Researcher: The target is a DUF7580 domain-containing protein from Hypocreomycetidae: MGLEADHKPTRPDLEDRADRLNLLALAVMLLEINVGKPMESLRTQQDMGPDGNYNVGTDLSTANRSFETQVRNGKLTWAFAEAIKYCLQCYVDPTASLGNSDFARTVEEKVLQPLEQEMQILLYGS

The starting minibinder is: SKKEQIEREIDFMSRFMPEEDIKEIREYLEKGEYDKLFEFIKKKFGRFSRLKYIVLVLRSIINISN

The predicted pose of the binder on its target:
Amino acid sequence: MGLEADHKPTRPDLEDRADRLNLLALAVMLLEINVGKPMESLRTQQDMGPDGNYNVGTDLSTANRSFETQVRNGKLTWAFAEAIKYCLQCYVDPTASLGNSDFARTVEEKVLQPLEQEMQILLYGS
Amino acid sequence: SKKEQIEREIDFMSRFMPEEDIKEIREYLEKGEYDKLFEFIKKKFGRFSRLKYIVLVLRSIINISN
């Protein structure tokens, strides 16, 4: 007589959240490149949940505030600003999924291509 | 196919990284664990070289997803 253990969740809604979370992580990494400090060092109590604890919205709050500061201070190139802005917008967009060809094309146009163009100077010189 | 696209992306990346890193990246791409892939890049590469690998990896993710 055997018992079957619970399986790991593999529901499609978890996959859709994963894409939004991955784009938020990308925005954070791009911000960290420009700020030169890890995300954790930028957090404030304002970013925490109502109970004062870290939650899933904490990183979005920190990233939004950091992004606004960097834009206000003229610290971002156009490419970084467009890429970060779009990634942060995707987090709150329930239709964001890389398996959707229209969404993937928009990510390519607003995030990938601008960053590739900027990086081309670094890789090949000018 | 997805597997064929992953192998093309891995073949390209292998020109820039040692085999043990490529094995880890392949596993993350096959499983769709892109959060782990980004964390790997963050740990592996310094602040300024990270952009190159973020761009390479993002291109690969888009190619694999479509």

Modeller: Every structure here is computed, and each verdict on binding is a prediction drawn from a modelled interface, with nothing measured.

Researcher: What happens with phenylalanine in place of Ile41, in the binder's third helix, and leucine in place of Arg59, in its fourth?

Modeller: A large predicted loss. Ile41 lies against the target's Met29, while Arg59 forms salt bridges with the target's Glu108 and Glu116. Leucine cannot pair with those acids, and phenylalanine may crowd Met29, but the variant has no reliable placement to confirm either idea.

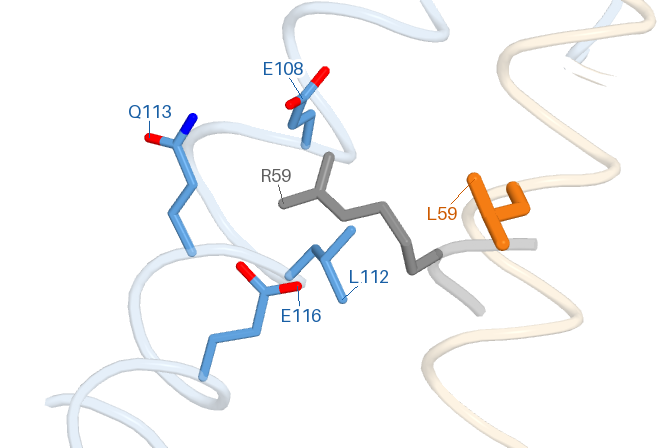
Leucine in place of Arg59, overlaid on the earlier pose near target Glu108, Leu112 and Glu116, with old side chains gray, new ones orange and target residues blue. Dashes in these pictures mark polar contacts in a single prediction; the text counts only contacts that most of the models share.

Researcher: And glutamate in place of Lys42, in helix three, with methionine in place of Ile62, in helix four?

Modeller: Far less likely to bind, by the model. Lys42 pairs with the target's Glu32, and Ile62 rests against its Glu108 and Leu112. The variant's position is uncertain, though glutamate would plausibly turn that attraction into repulsion.

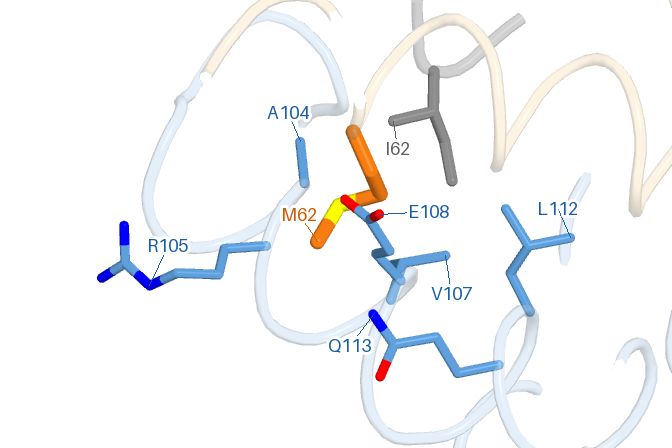
Methionine in place of Ile62, overlaid on the earlier pose near target Glu108 and Leu112.

Researcher: What about arginine in place of Lys42 and proline in place of Arg47, in helix four?

Modeller: A predicted gain, making this the current lead. Arg42 reaches the target's Glu40 and Met29 as well as Glu32, as suits its broad charged tip. Pro47 gives up arginine's hydrogen bonds to the target backbone but stays against Ile33. The binder's Arg50 also engages target Met29 and Glu32. Either swap could be responsible.

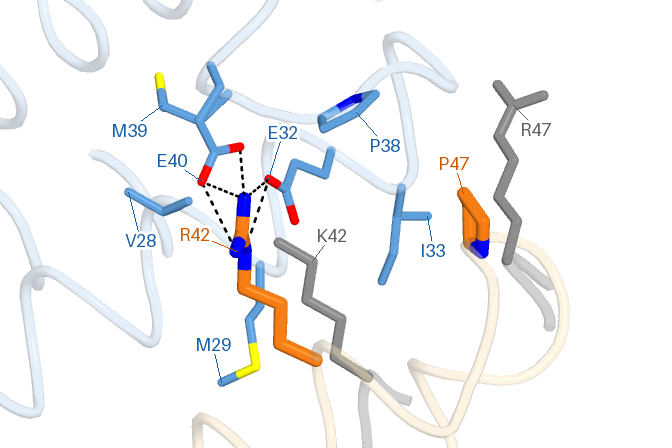
Arginine in place of Lys42 and proline in place of Arg47, with target Met29, Glu32, Ile33 and Glu40.

Researcher: Alanine in place of Pro47 and histidine in place of Arg50, both in helix four?

Modeller: That underperforms badly in silico. Ala47 only grazes the target's Ile33. His50 still meets target Met29 and Ile33, but lacks arginine's salt bridge to Glu32 and hydrogen bond to the Met29 backbone, probably because it is shorter and mostly uncharged.

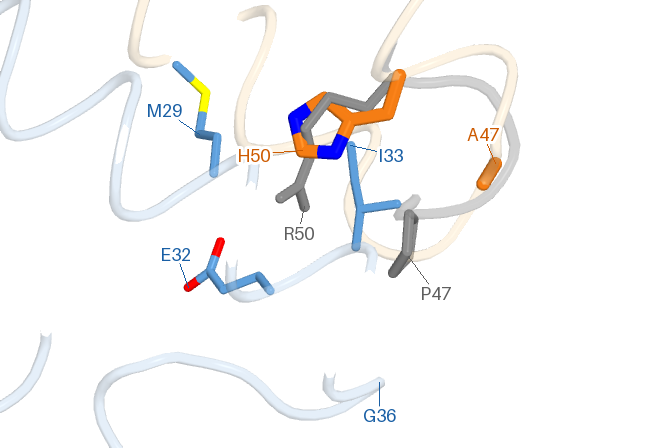
Histidine in place of Arg50 and alanine in place of Pro47, with target Met29, Glu32 and Ile33.

Researcher: Further along that helix, leucine in place of Lys52 and lysine in place of Ser65?

Modeller: The predicted loss is large. In the current lead, Lys52 leans on the target's Met119 and Ser65 brushes its Leu98 and Gly99. The variant finds no dependable pose, so contacts cannot explain the result.

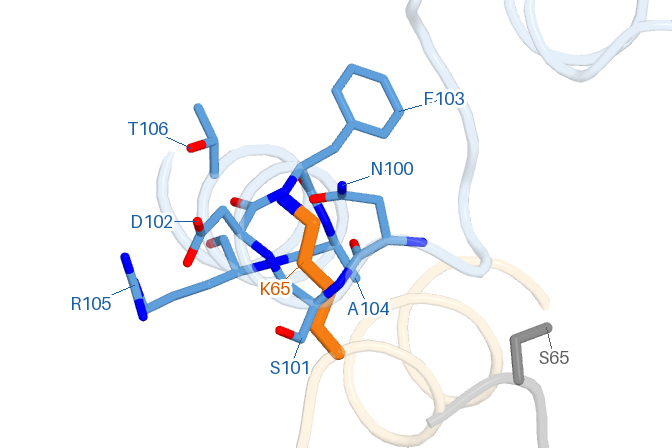
Lysine in place of Ser65, overlaid on the earlier pose near target Asn100, Ser101 and Ala104.

Researcher: Suppose lysine in place of Ser65 comes with alanine in place of Ser60, also in helix four?

Modeller: More likely to bind, by the model, and both swaps join the current lead. Lys65 is long enough to bridge to the target's Asp19 while lying against its Leu98. Position 60 makes no lasting contact either way, though alanine may steady the helix. This casts suspicion on Leu52 in the previous variant.

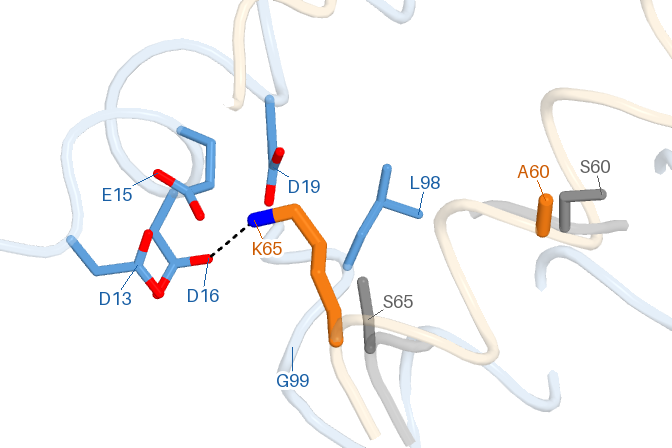
Lysine in place of Ser65 and alanine in place of Ser60, with target Asp19 and Leu98.

Researcher: Phenylalanine in place of Ile62 and methionine in place of Lys65?

Modeller: A steep predicted loss. The pose shifts and both positions let go: Ile62's contacts with target Leu98 and Val107 vanish, as does Lys65's bridge to Asp19. Ring bulk, lost charge or both could be the cause.

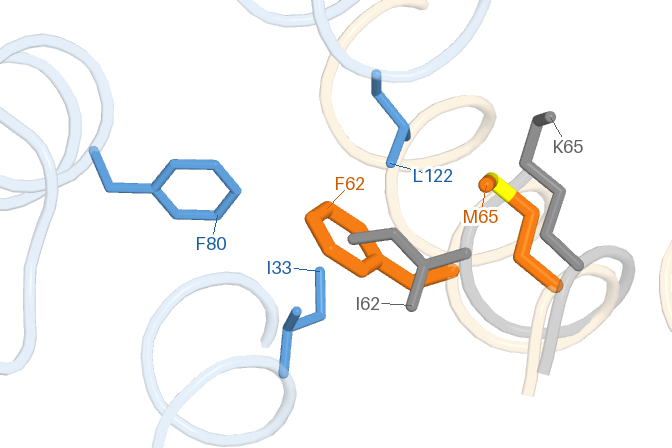
Phenylalanine in place of Ile62 and methionine in place of Lys65, with the old binder overlaid on the new pose near target Ile33, Phe80 and Leu122.

Researcher: In helix three, leucine in place of Tyr34 and methionine in place of Phe38?

Modeller: No real change in silico, so the current lead stays. Leu34 skims the target's Asn22, as tyrosine does. Flexible Met38 adds target Ala25 and Leu26 to phenylalanine's Asn22 and Met29, suggesting that this spot needs no aromatic ring.

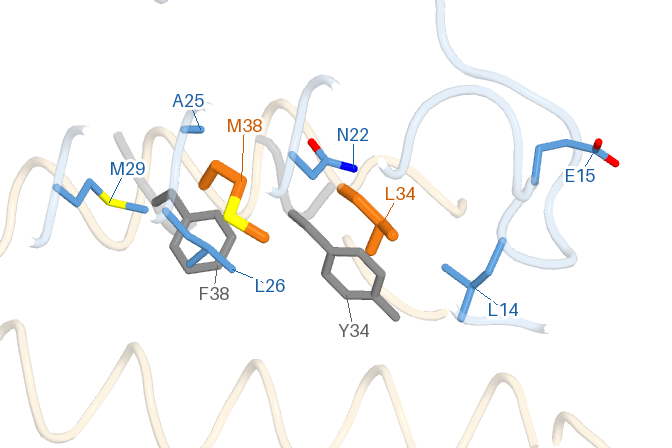
Methionine in place of Phe38 and leucine in place of Tyr34, with target Asn22, Ala25, Leu26 and Met29.

Researcher: Tryptophan in place of Tyr34, aspartate in place of Arg50 and tyrosine in place of Arg59?

Modeller: Much less likely to bind, by the model, with no trustworthy pose. The swaps remove arginines that pair with the target's Glu32, Glu108 and Glu116, and aspartate may repel Glu32. Tryptophan's part is unclear.

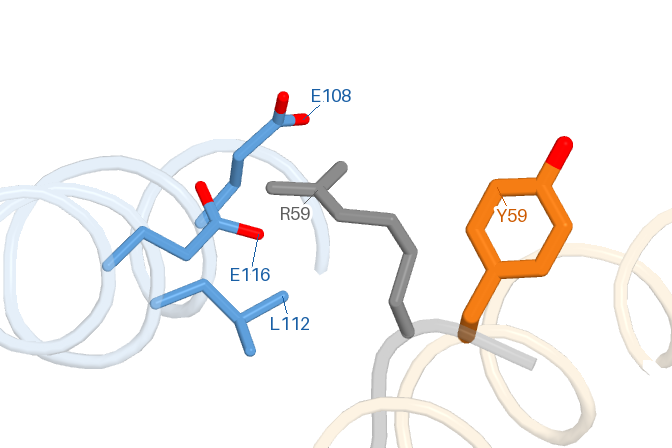
Tyrosine in place of Arg59, overlaid on the earlier pose near target Glu108, Leu112 and Glu116.

Researcher: How about phenylalanine in place of Pro47 and glutamate in place of Arg50?

Modeller: It underperforms by a wide margin in silico. Phe47 leaves the target's Ile33 for its Pro38. Glu50 loses arginine's hold on target Met29 and Glu32 and only just reaches Ile33, consistent with like charges keeping apart.

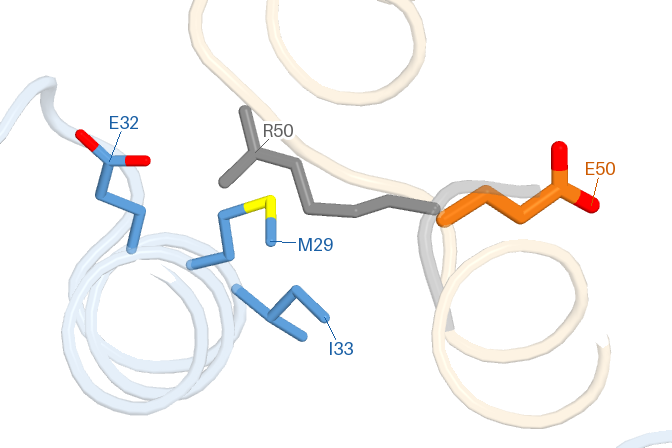
Glutamate in place of Arg50, with target Met29, Glu32 and Ile33.

Researcher: Valine in place of Ile22 in helix two, leucine in place of Phe38, and valine in place of Phe48 in helix four?

Modeller: This outperforms the current lead in silico and replaces it. Leu38 keeps target Asn22 and Met29 and adds Leu26, which the binder's Leu58 now meets too. Neither 22 nor 48 holds the target, before or after. Leucine may fit this greasy patch better, but Met38 also reached Leu26 without a predicted gain, so the valines may matter.

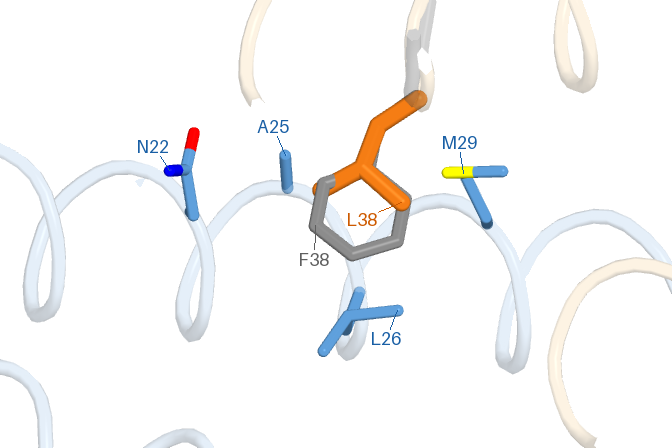
Leucine in place of Phe38, with target Asn22, Leu26 and Met29.

Researcher: Methionine in place of Ile54 and phenylalanine in place of Leu58, both in helix four?

Modeller: The prediction is about level, and neither is kept. Met54 trades target Leu30 for Leu26, retaining Met29. Phe58 leaves target Leu112 and spreads from Leu26 to Asn22, Leu23 and Leu98. Binder Leu38, Ile41 and Arg50 lose contacts, perhaps offsetting the added hydrophobic coverage.

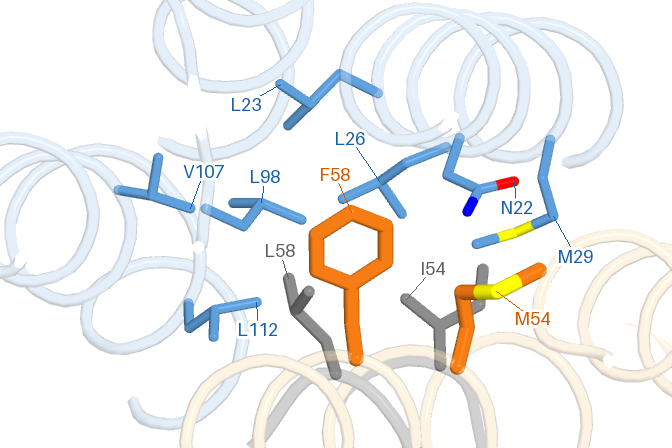
Phenylalanine in place of Leu58 and methionine in place of Ile54, with target Leu26, Met29, Leu98 and Leu112.

Researcher: Methionine in place of Leu38, glutamine in place of Leu58 and arginine in place of Lys65?

Modeller: A large predicted loss. The binder docks differently: Met38 moves to the target's Met119 and Leu123, Gln58 hydrogen-bonds to its Glu118, and Arg65 to its Leu122 backbone. Polar glutamine probably suits leucine's site between target Leu26 and Leu112 poorly, though it is not tested alone.

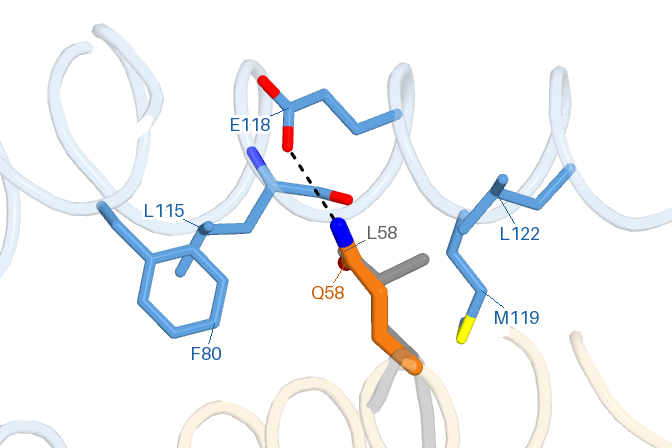
Glutamine in place of Leu58, with the old binder overlaid on the new pose near target Glu118, Met119 and Leu122.

Researcher: Histidine in place of Arg42 and tyrosine in place of Leu56, in helix four?

Modeller: Less likely to bind, by the model. His42 hydrogen-bonds to the target's Glu32, likely a weak substitute for arginine's salt bridges to Glu32 and Glu40. Tyr56 merely brushes target Met119, where leucine has no steady contact.

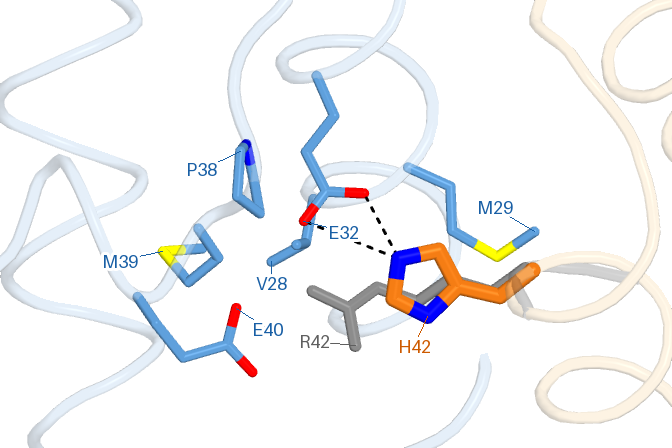
Histidine in place of Arg42, with target Met29, Glu32 and Glu40.

Researcher: Glycine in place of Phe12 in helix one, proline in place of Arg42 and phenylalanine in place of Arg50?

Modeller: The predicted loss is severe. Pro42 loses touch with the target, and Phe50 keeps target Met29 and Ile33 but cannot pair with Glu32. Position 12 stays off the interface, although glycine there, like proline at 42, could destabilize a helix.

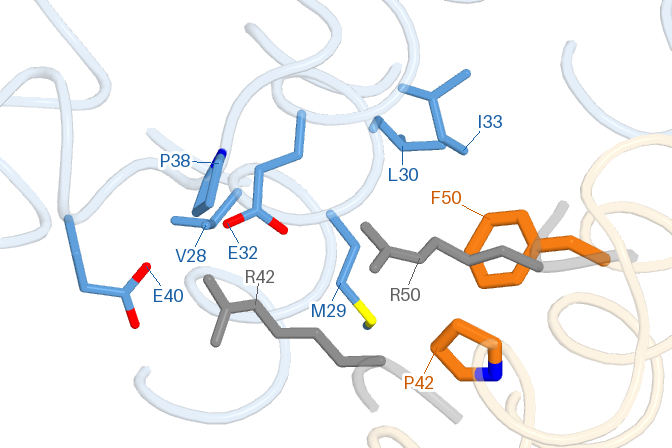
Phenylalanine in place of Arg50 and proline in place of Arg42, with target Met29, Glu32, Ile33 and Glu40.

Researcher: Asparagine in place of Tyr34 and leucine in place of Ile62?

Modeller: That underperforms heavily in silico. Asn34 still skims the target's Asn22, and Leu62 adds target Ala104, Glu108 and Leu112 to isoleucine's Val107. Binder Leu38 slips off target Leu26 and Arg50 off Met29, but the contacts do not readily explain so large a drop.

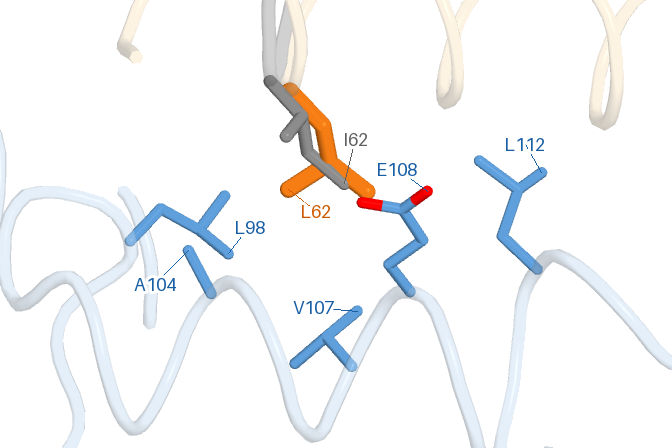
Leucine in place of Ile62, with target Ala104, Val107, Glu108 and Leu112.

Researcher: Lysine in place of Arg42 and leucine in place of Lys52?

Modeller: Far less likely to bind, by the model. Lys42 keeps target Met29 but loses the bridges to Glu32 and Glu40, and binder Arg50 also releases Glu32. Leu52 only grazes target Met119, whereas lysine's longer chain lies along Met119 and Leu123. Both swaps may cost something.

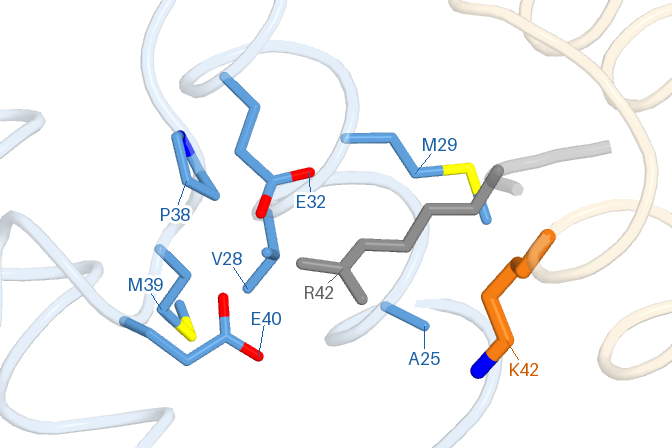
Lysine in place of Arg42, with target Met29, Glu32 and Glu40.

Researcher: Which design comes out best overall?

Modeller: The current lead, a large predicted gain over the start, with a confidently modelled interface. It carries Val22, Leu38, Arg42, Pro47, Val48, Ala60 and Lys65: SKKEQIEREIDFMSRFMPEEDVKEIREYLEKGEYDKLLEFIRKKFGPVSRLKYIVLVLRAIINIKN

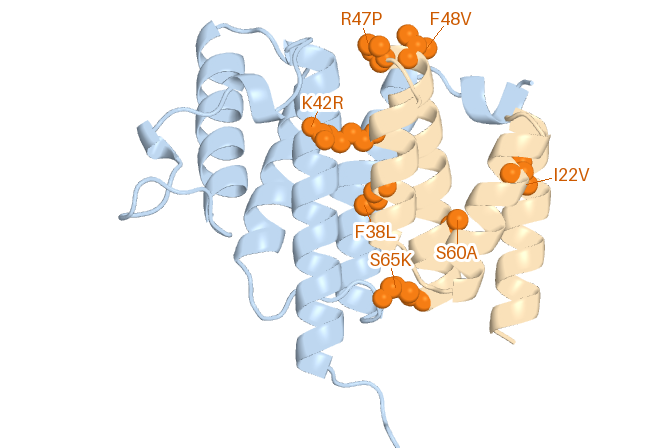
The final complex, with the target pale blue, the binder pale orange and side chains that differ from the start as orange spheres.

Researcher: What does this target want from a binder?

Modeller: The predictions favor a hydrophobic center ringed by positive charges, presented by helices three and four. Binder Leu38, Ile41, Ile54 and Leu58 cover the target's patch around Leu26 and Met29, while Leu51 and Val55 cover its Leu115 and Met119. Pro47 sits against target Ile33, and Ile62 against Val107. Around them, long basic side chains meet target acids: Arg42 with Glu32 and Glu40, Arg50 with Glu32, Arg59 with Glu108 and Glu116, and Lys65 with Asp19.

Positions 38, 54 and 58 appear to tolerate some other hydrophobic residues. The predictions discourage acidic or neutral replacements for those basic residues, leucine at 52, a polar residue at 58 and the replacements tried for Ile62, though each is seen only alongside other swaps.